# Nanobody substitutions at the surface of a CarD family regulator

The target was a CarD family transcriptional regulator from Myxococcota, possibly a single domain of the protein. Its site comprised helices and adjoining loops, with hydrophobic patches lying among charged side chains.

Target sequence: MLRVLGKDMTLMVPMSNADSVGLRNLITNEQVEEVYEVLRKRGEKISTATWNRRHREYMDKIRTGSLAKIATVLRDLYLLRGDKDLSYGERNMLETARALLIQELALVKEKTEDEVEKEIEAMFT

Starting nanobody sequence: QVQLQESGGGLVQAGGSLRLSCAAAGRISFINAMGWFRQAPGKEREFVGTMSMSGGSTYYADSVKGRFIISRDNAKNTVYLQMNSLKPEDTAVYYCAARAINLDLVRLFIYWGQGTQVTVSS

Structure prediction before any mutation:
Amino acid sequence: MLRVLGKDMTLMVPMSNADSVGLRNLITNEQVEEVYEVLRKRGEKISTATWNRRHREYMDKIRTGSLAKIATVLRDLYLLRGDKDLSYGERNMLETARALLIQELALVKEKTEDEVEKEIEAMFT
Amino acid sequence: QVQLQESGGGLVQAGGSLRLSCAAAGRISFINAMGWFRQAPGKEREFVGTMSMSGGSTYYADSVKGRFIISRDNAKNTVYLQMNSLKPEDTAVYYCAARAINLDLVRLFIYWGQGTQVTVSS
């Protein structure tokens, strides 16, 4: 049975093949290396701000769509996880930043999300 | 969810100009890039150009570079494609597309408009 829900239908179009080529060109091999440089960077001070302030700052970075800024969020939370158990909010933010970064990097690098996830996890073990 | 509506298509003579508009409406996810694609009859959809919505930088396909210009208004809800020095080969349905983050699903999506016809006569 064909069901027409009008405006309630969610149009989910994955970034793939021809539809992603132009949007993917906003992310180049140079930008992928910048992301990996951010993920590798150590020695920066981890913010001591409250979670409410950190959450706003992290969300602002994610909203830019900049993978380097999203990588900063992910790195901060991965390193913090090495020092303490993350709160629910911190864990949810880590998972959000990771998922968004992996999806884009997998498309640009023409790898599976699992392969990219393993690359990133290796940087923090 | 993002809804995109193109306008400004039509018939134009070779060498002429046309400006397309794309308005974003509805429940706005976080849009971080917008762009234009086109599809001629019997051909695959082809990239035309994109703009980053955070920094305003642009990128164009070689076939339109120097002739097409993407811009936006300050409200960040409308993007334009200025098409100059049009050729018959530019005849196509032009689609607006947006790259957006849906934070509920934690996923990147491409949203598409319905398309607007551009016909360039020789």
């Amino acid at each position: 049975m064909l069901r027409v829900l009008g405006k309630d239908m969610t149009l989910m179009v994955p970034m793939s093949n021809a539809d992603s080529v132009g949007l993917r060109n906003l992310i180049t091999n140079e930008q992928v290396e910048e992301v990996y440089e951010v993920l590798r960077k150590r020695g920066e001070k981890i913010s001591t701000a409250t979670w409410n302030r950190r959450h706003r700052e992290y969300m602002d970075k994610i909203r830019t769509g900049s993978l380097a800024k999203i990588a900063t969020v992910l790195r901060d939370l991965y390193l913090l996880r090495g020092d303490k158990d993350l709160s629910y909010g911190e864990r949810n933010m880590l998972e959000t930043a990771r998922a968004l970064l992996i999806q884009e990097l997998a498309l640009v690098k023409e790898k599976t999300e699992d392969e990219v996830e393993k690359e990133i996890e290796a940087m923090f073990t | 969810q993002v809804q995109l509506q193109e306008s400004g298509g039509g018939l134009v003579q070779a060498g002429g100009s046309l400006r397309l508009s794309c308005a974003a409406a509805g429940r706005i996810s976080f849009i971080n890039a917008m762009g234009w694609f086109r599809q001629a009859p019997g051909k695959e959809r082809e990239f035309v150009g994109t703009m980053s919505m955070s920094g305003g930088s642009t990128y164009y396909a070689d076939s339109v570079k120097g002739r097409f210009i993407i811009s936006r208004d300050n409200a960040k809800n409308t993007v334009y494609l200025q098409m100059n020095s049009l050729k018959p080969e530019d005849t196509a349905v032009y689609y607006c597309a947006a790259r957006a983050i849906n934070l509920d699903l934690v996923r990147l999506f491409i949203y598409w408009g319905q398309g607007t016809q551009v016909t360039v006569s020789s």

Structures and binding changes alike came from computational prediction, not measurement. Residues were numbered sequentially along each chain, without an antibody numbering scheme, and belong to the nanobody unless assigned to the target. Each variant was made from the best design so far, called the parent.

## CDR2 and CDR3 against the target helices

The first variant combined S54D in CDR2 with V106P in CDR3. S54 had grazed target T64, while V106 had rested against target T96 and L100 and made a backbone hydrogen bond to target Q103. The pair improved predicted binding and was carried forward. In a shifted pose, D54 contacted target T64 and formed a salt bridge with target K69. P106 lost the hydrogen bond but added target A99 to its contacts. Either the charge pairing or the nonpolar packing could have accounted for the gain.

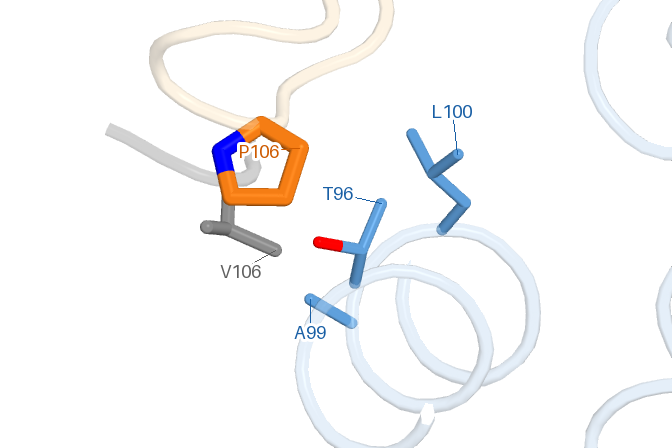
V106P beside target T96, A99 and L100, with the old side chain gray, the new one orange and target residues blue. In every panel, a dashed line is a polar contact in that particular model; a bond that most other predictions lack is treated as absent in the text.

M53W, G55D and F109L came next. M53 and G55 had no stable target contacts, and F109 had only brushed target T10. These substitutions were predicted to favor binding, and all were kept. W53 and D55 also lacked stable contacts, while L109 lightly touched target R24. The pose shifted, bringing F30, F37 and Y59 against target M59, L23 and L26, respectively, while some CDR3 packing was lost. Contacts at the substituted positions did not explain the improvement.

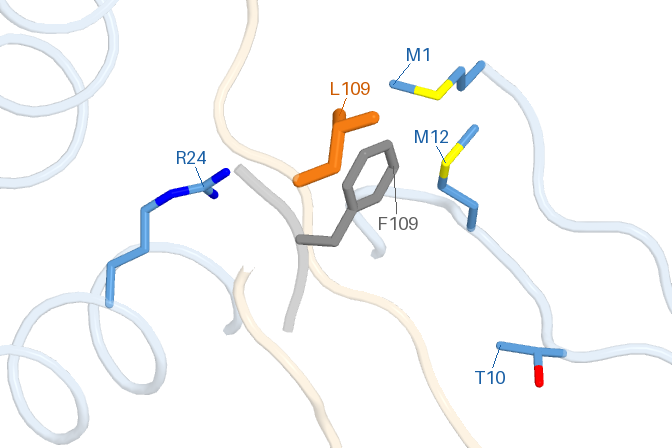
F109L with target M1, T10, M12 and R24.

L103D and L108D placed acidic side chains in CDR3. L103 had contacted target M59, while L108 had lain against target E104 and made backbone hydrogen bonds to target R24 and Q103. The variant showed far poorer predicted binding and was discarded. No reliable pose emerged. Burying carboxylates in place of leucines was probably costly, particularly beside the acidic target E104.

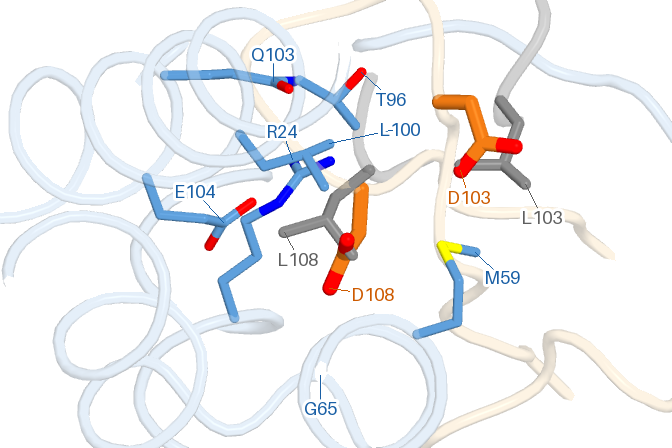
L108D and L103D overlaid on the parent's pose, with target residues including M59, Q103 and E104.

Another variant carried Y59W, R99S and P106Y. Y59 had contacted target L26, and P106 target T96. R99 had formed a salt bridge with target E104 and a hydrogen bond to the target G65 backbone, while touching target I27 and lying near the like charge of target R24. The variant was predicted to be strongly affinity-lowering and was dropped. In a shifted pose, W59 grazed target N25, S99 met target G22 and L23, and Y106 contacted target N92, E95 and T96. Loss of the salt bridges from both R99 and D54 may have outweighed these new contacts.

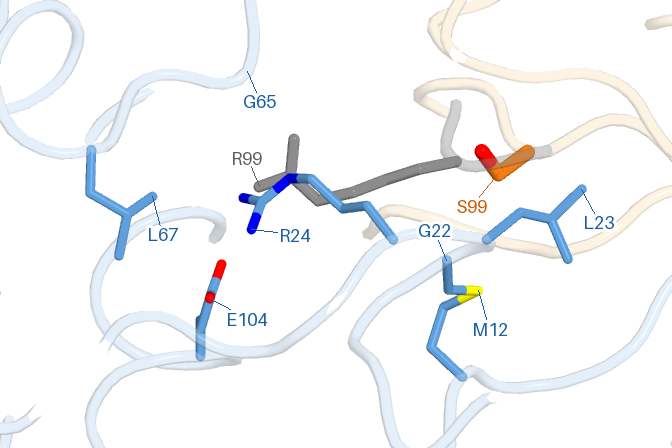
R99S with target residues including G22, L23, R24, G65 and E104.

## CDR1 and the polar contacts

F30Y, P106T and Y111F were introduced together. F30 had rested on target M59 and R63, P106 on target T96, and Y111 on target M12. This nanobody was predicted to bind more loosely, so the parent was retained. In a different pose, T106 contacted target T96, L100 and Q103, but Y30 kept only target R63 and F111 had no stable partner. Reduced aromatic packing against the methionines was a possible cause.

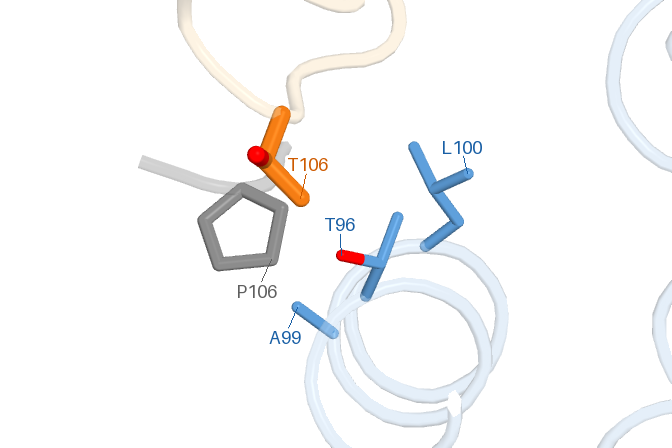
P106T beside target T96, A99 and L100.

D54N and R107N replaced charged side chains with amides. D54 had touched target T64 and paired with target K69, while R107 had touched target Q103 and paired with target E113. Here the substitutions sharply lowered computed binding and were not kept. The complex could not be modelled with confidence. Asparagine could sustain neither salt bridge, but this variant alone did not reveal which change mattered.

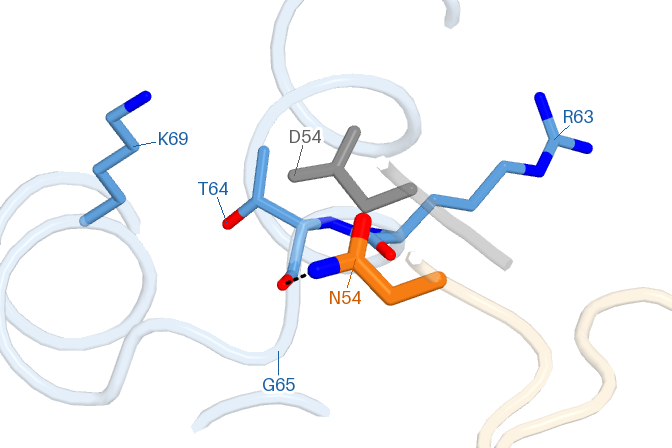
D54N with target R63, T64, G65 and K69.

F30Y, N32D and D54S all faced the same stretch of the target. F30 had contacted target M59 and R63, N32 target T64 and G65, and D54 target T64 and K69. The combination greatly weakened predicted binding and was set aside. Without a dependable pose, the cause remained uncertain, although a new charge at position 32 might have been poorly accommodated so close to the target backbone.

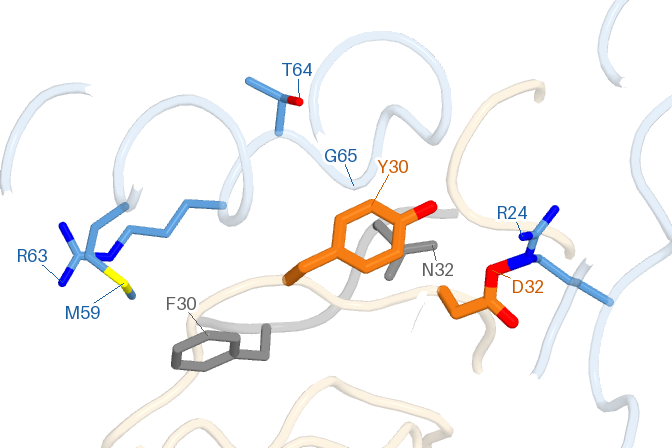
F30Y and N32D with target R24, M59, R63, T64 and G65.

## The hydrophobic and charged contacts of CDR3

L103H was paired with L105F. L103 had lain against target M59, whereas L105 had no persistent contact. These CDR3 substitutions were predicted to strongly disfavor binding, and the parent stood. The nanobody adopted a different pose, with F105 against target L11 and H103 lacking a stable partner. As with L103D, a polar residue had replaced L103, suggesting a preference for hydrophobicity there, although neither substitution was tested alone.

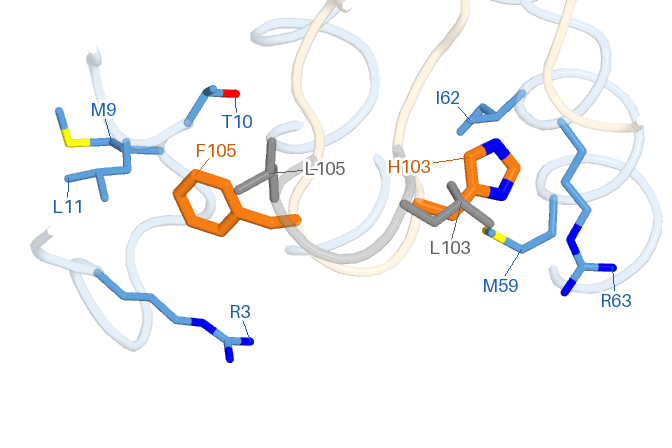
L105F and L103H, with the parent overlaid on the variant's pose and target residues including L11 and M59.

S52D was combined with L108F. S52 had no stable contact, while L108 had touched target E104 and bonded through its backbone to target R24 and Q103. The variant showed better predicted binding and became the parent. F108 kept the bond to target Q103 and nestled against target G65, L100, Q103 and E104. Elsewhere, T50 gained contact with target N25, and R99 lost its bond to target G65 while settling against target R24. The larger ring probably filled its site more completely. D52 made no lasting contact, though an indirect contribution remained possible.

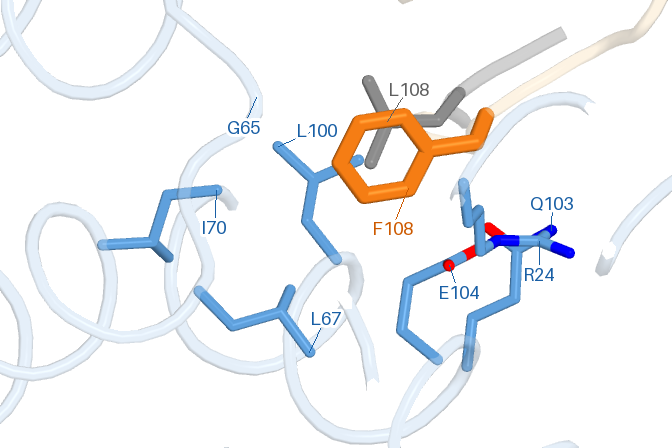
L108F among target R24, G65, L67, I70, L100, Q103 and E104.

R99N and I110L followed. R99 had lain against target L23 and R24 and paired with target E104, while I110 had contacted target P14 and L23. The prediction classed this variant as strongly affinity-lowering, and it was not retained. The pose shifted, leaving N99 just touching target M12 and L110 against target M1 and M12. Framework residues F37 and F47 lost target D19 and G22, respectively. The arginine's salt bridge, the isoleucine's shape or both may have held the parent in register.

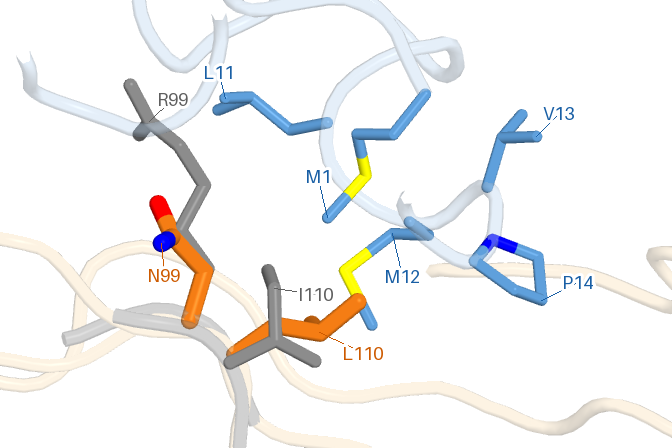
I110L and R99N, with the parent overlaid on the variant's pose, beside target M1, L11, M12, V13 and P14.

R99E reversed the charge facing target R24 and E104, and L109V shortened a side chain that had grazed target M12. The resulting nanobody was expected to bind far more loosely and was discarded. In a shifted pose, E99 paired with target R3, V109 had no stable contact, and framework packing against target D19 and G22 was again lost. Repulsion from target E104 plausibly outweighed any attraction to target R24.

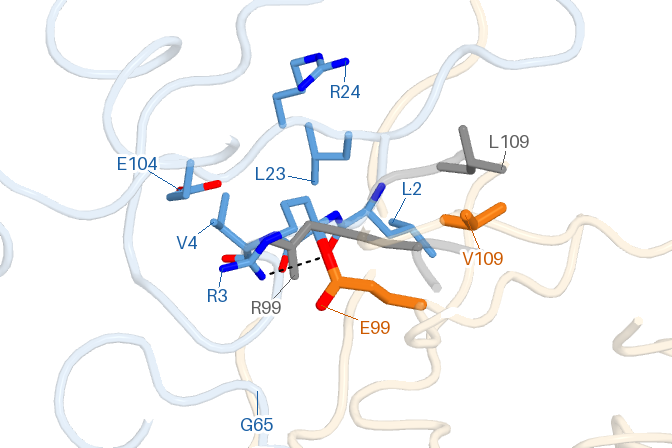
R99E and L109V with target residues including R3, L23, R24 and E104.

## Contacts across the CDR loops

D54N was next paired with Y111H. D54 had contacted target T64 and formed the salt bridge with target K69, while Y111 had rested on target T10 and M12. Here predicted binding held about steady, and the parent was kept. The pose shifted, H111 had no stable contact, and N54 hydrogen-bonded to the target T64 backbone, perhaps compensating for the salt bridge. This tolerance suggested that the earlier D54N and R107N result arose from R107N or the combined change, although the parents differed.

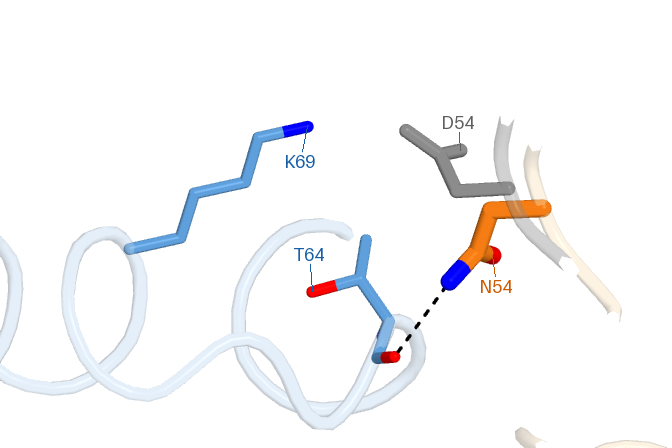
D54N beside target T64 and K69.

S29W and L109F enlarged residues that had only skimmed target R63 and M12, respectively. The pair greatly weakened predicted binding and was dropped. No trustworthy pose was available to explain this. Because earlier parents had accommodated F109, crowding by W29 was a plausible but unisolated cause.

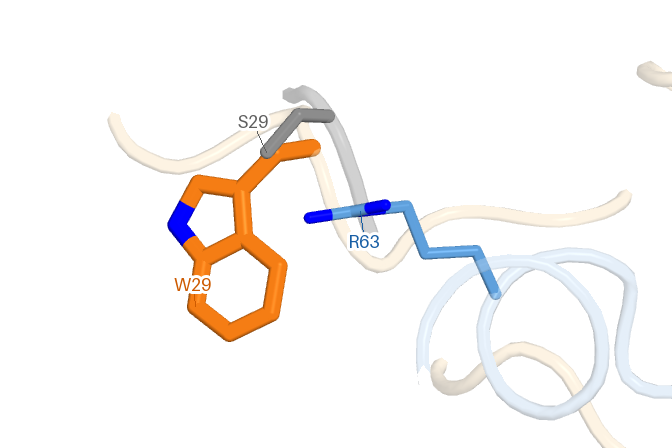
S29W overlaid on the parent's pose, beside target R63.

D54S and F108L restored starting residues. D54 had engaged target T64 and K69, and F108 target G65, L100, Q103 and E104. The reversions were predicted to disfavor binding and were not kept. S54 retained only target T64, while L108 kept its backbone bond to target Q103 and contact with target E104 but lacked the ring's wider packing. Since the D54N and Y111H variant had tolerated losing the salt bridge, the ring seemed the likelier cause, though serine also lacked the hydrogen bond made by asparagine.

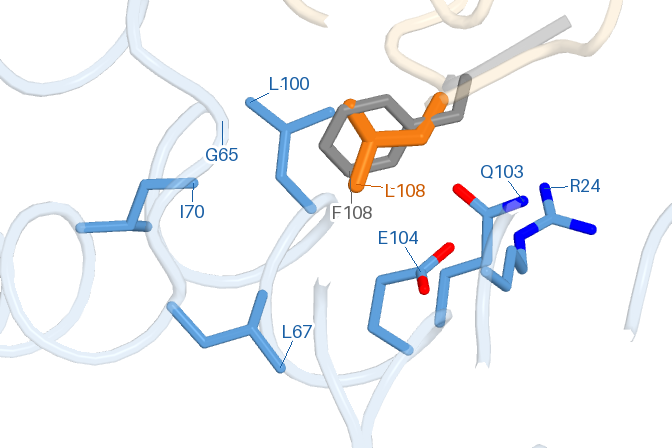
F108L with target residues including G65, L100, Q103 and E104.

F30I, D54Y and R99Q were made together. F30 had contacted target M59 and R63, D54 target T64 and K69, and R99 target L23, R24 and E104. The variant showed far poorer computed binding, leaving the parent in place. In a shifted pose, I30 kept only target R63, Y54 target T64, and Q99 target L23. Both salt bridges were gone. The result was consistent with a need for arginine at position 99, although every replacement there had come with other substitutions.

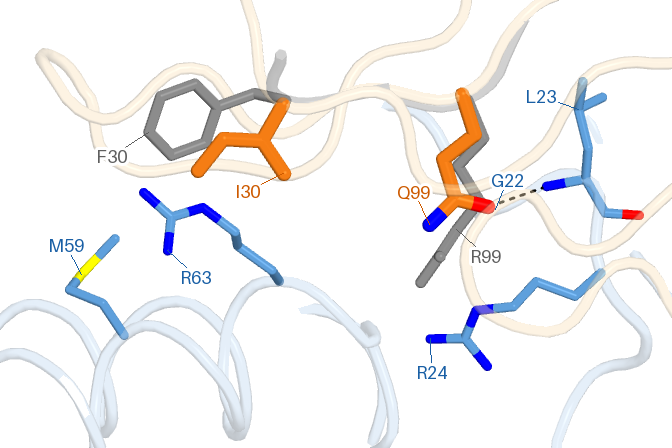
R99Q and F30I, with the parent overlaid on the variant's pose, beside target G22, L23, R24, M59 and R63.

## The interface as a whole

The best design was the S52D and L108F variant, which had inherited M53W, S54D, G55D, V106P and F109L. Its predicted binding was far better than that of the starting nanobody, and its interface was modelled with confidence.

Final nanobody sequence: QVQLQESGGGLVQAGGSLRLSCAAAGRISFINAMGWFRQAPGKEREFVGTMDWDDGSTYYADSVKGRFIISRDNAKNTVYLQMNSLKPEDTAVYYCAARAINLDLPRFLIYWGQGTQVTVSS

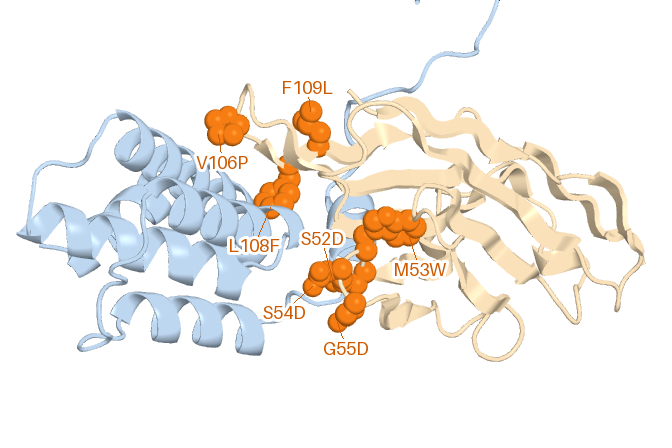
The final complex, with the target pale blue, the nanobody pale orange and side chains that differ from the start as orange spheres.

The predictions favored a CDR3 combining nonpolar packing with well-placed positive charges. An aromatic F108 lay against target G65, L100, Q103 and E104, supported by a compact P106 on target T96 and A99, I101 on target I62 and L100, and I110 on target P14 and L23. Arginines at positions 99 and 107 paired with target E104 and E113.

Around this loop, the favored designs kept an aromatic F30 on target M59 and R63, a neutral N32 on target T64 and G65, and framework aromatics F37, F47 and W112 along target D19 to L23. Position 54 suited a short polar side chain, either aspartate pairing with target K69 or asparagine bonding to target T64.

The predictions argued against replacing either arginine, making position 103 polar, placing acids at 32 or 108, or adding bulk at 29. Because every variant carried several substitutions, these positional preferences remained inferences.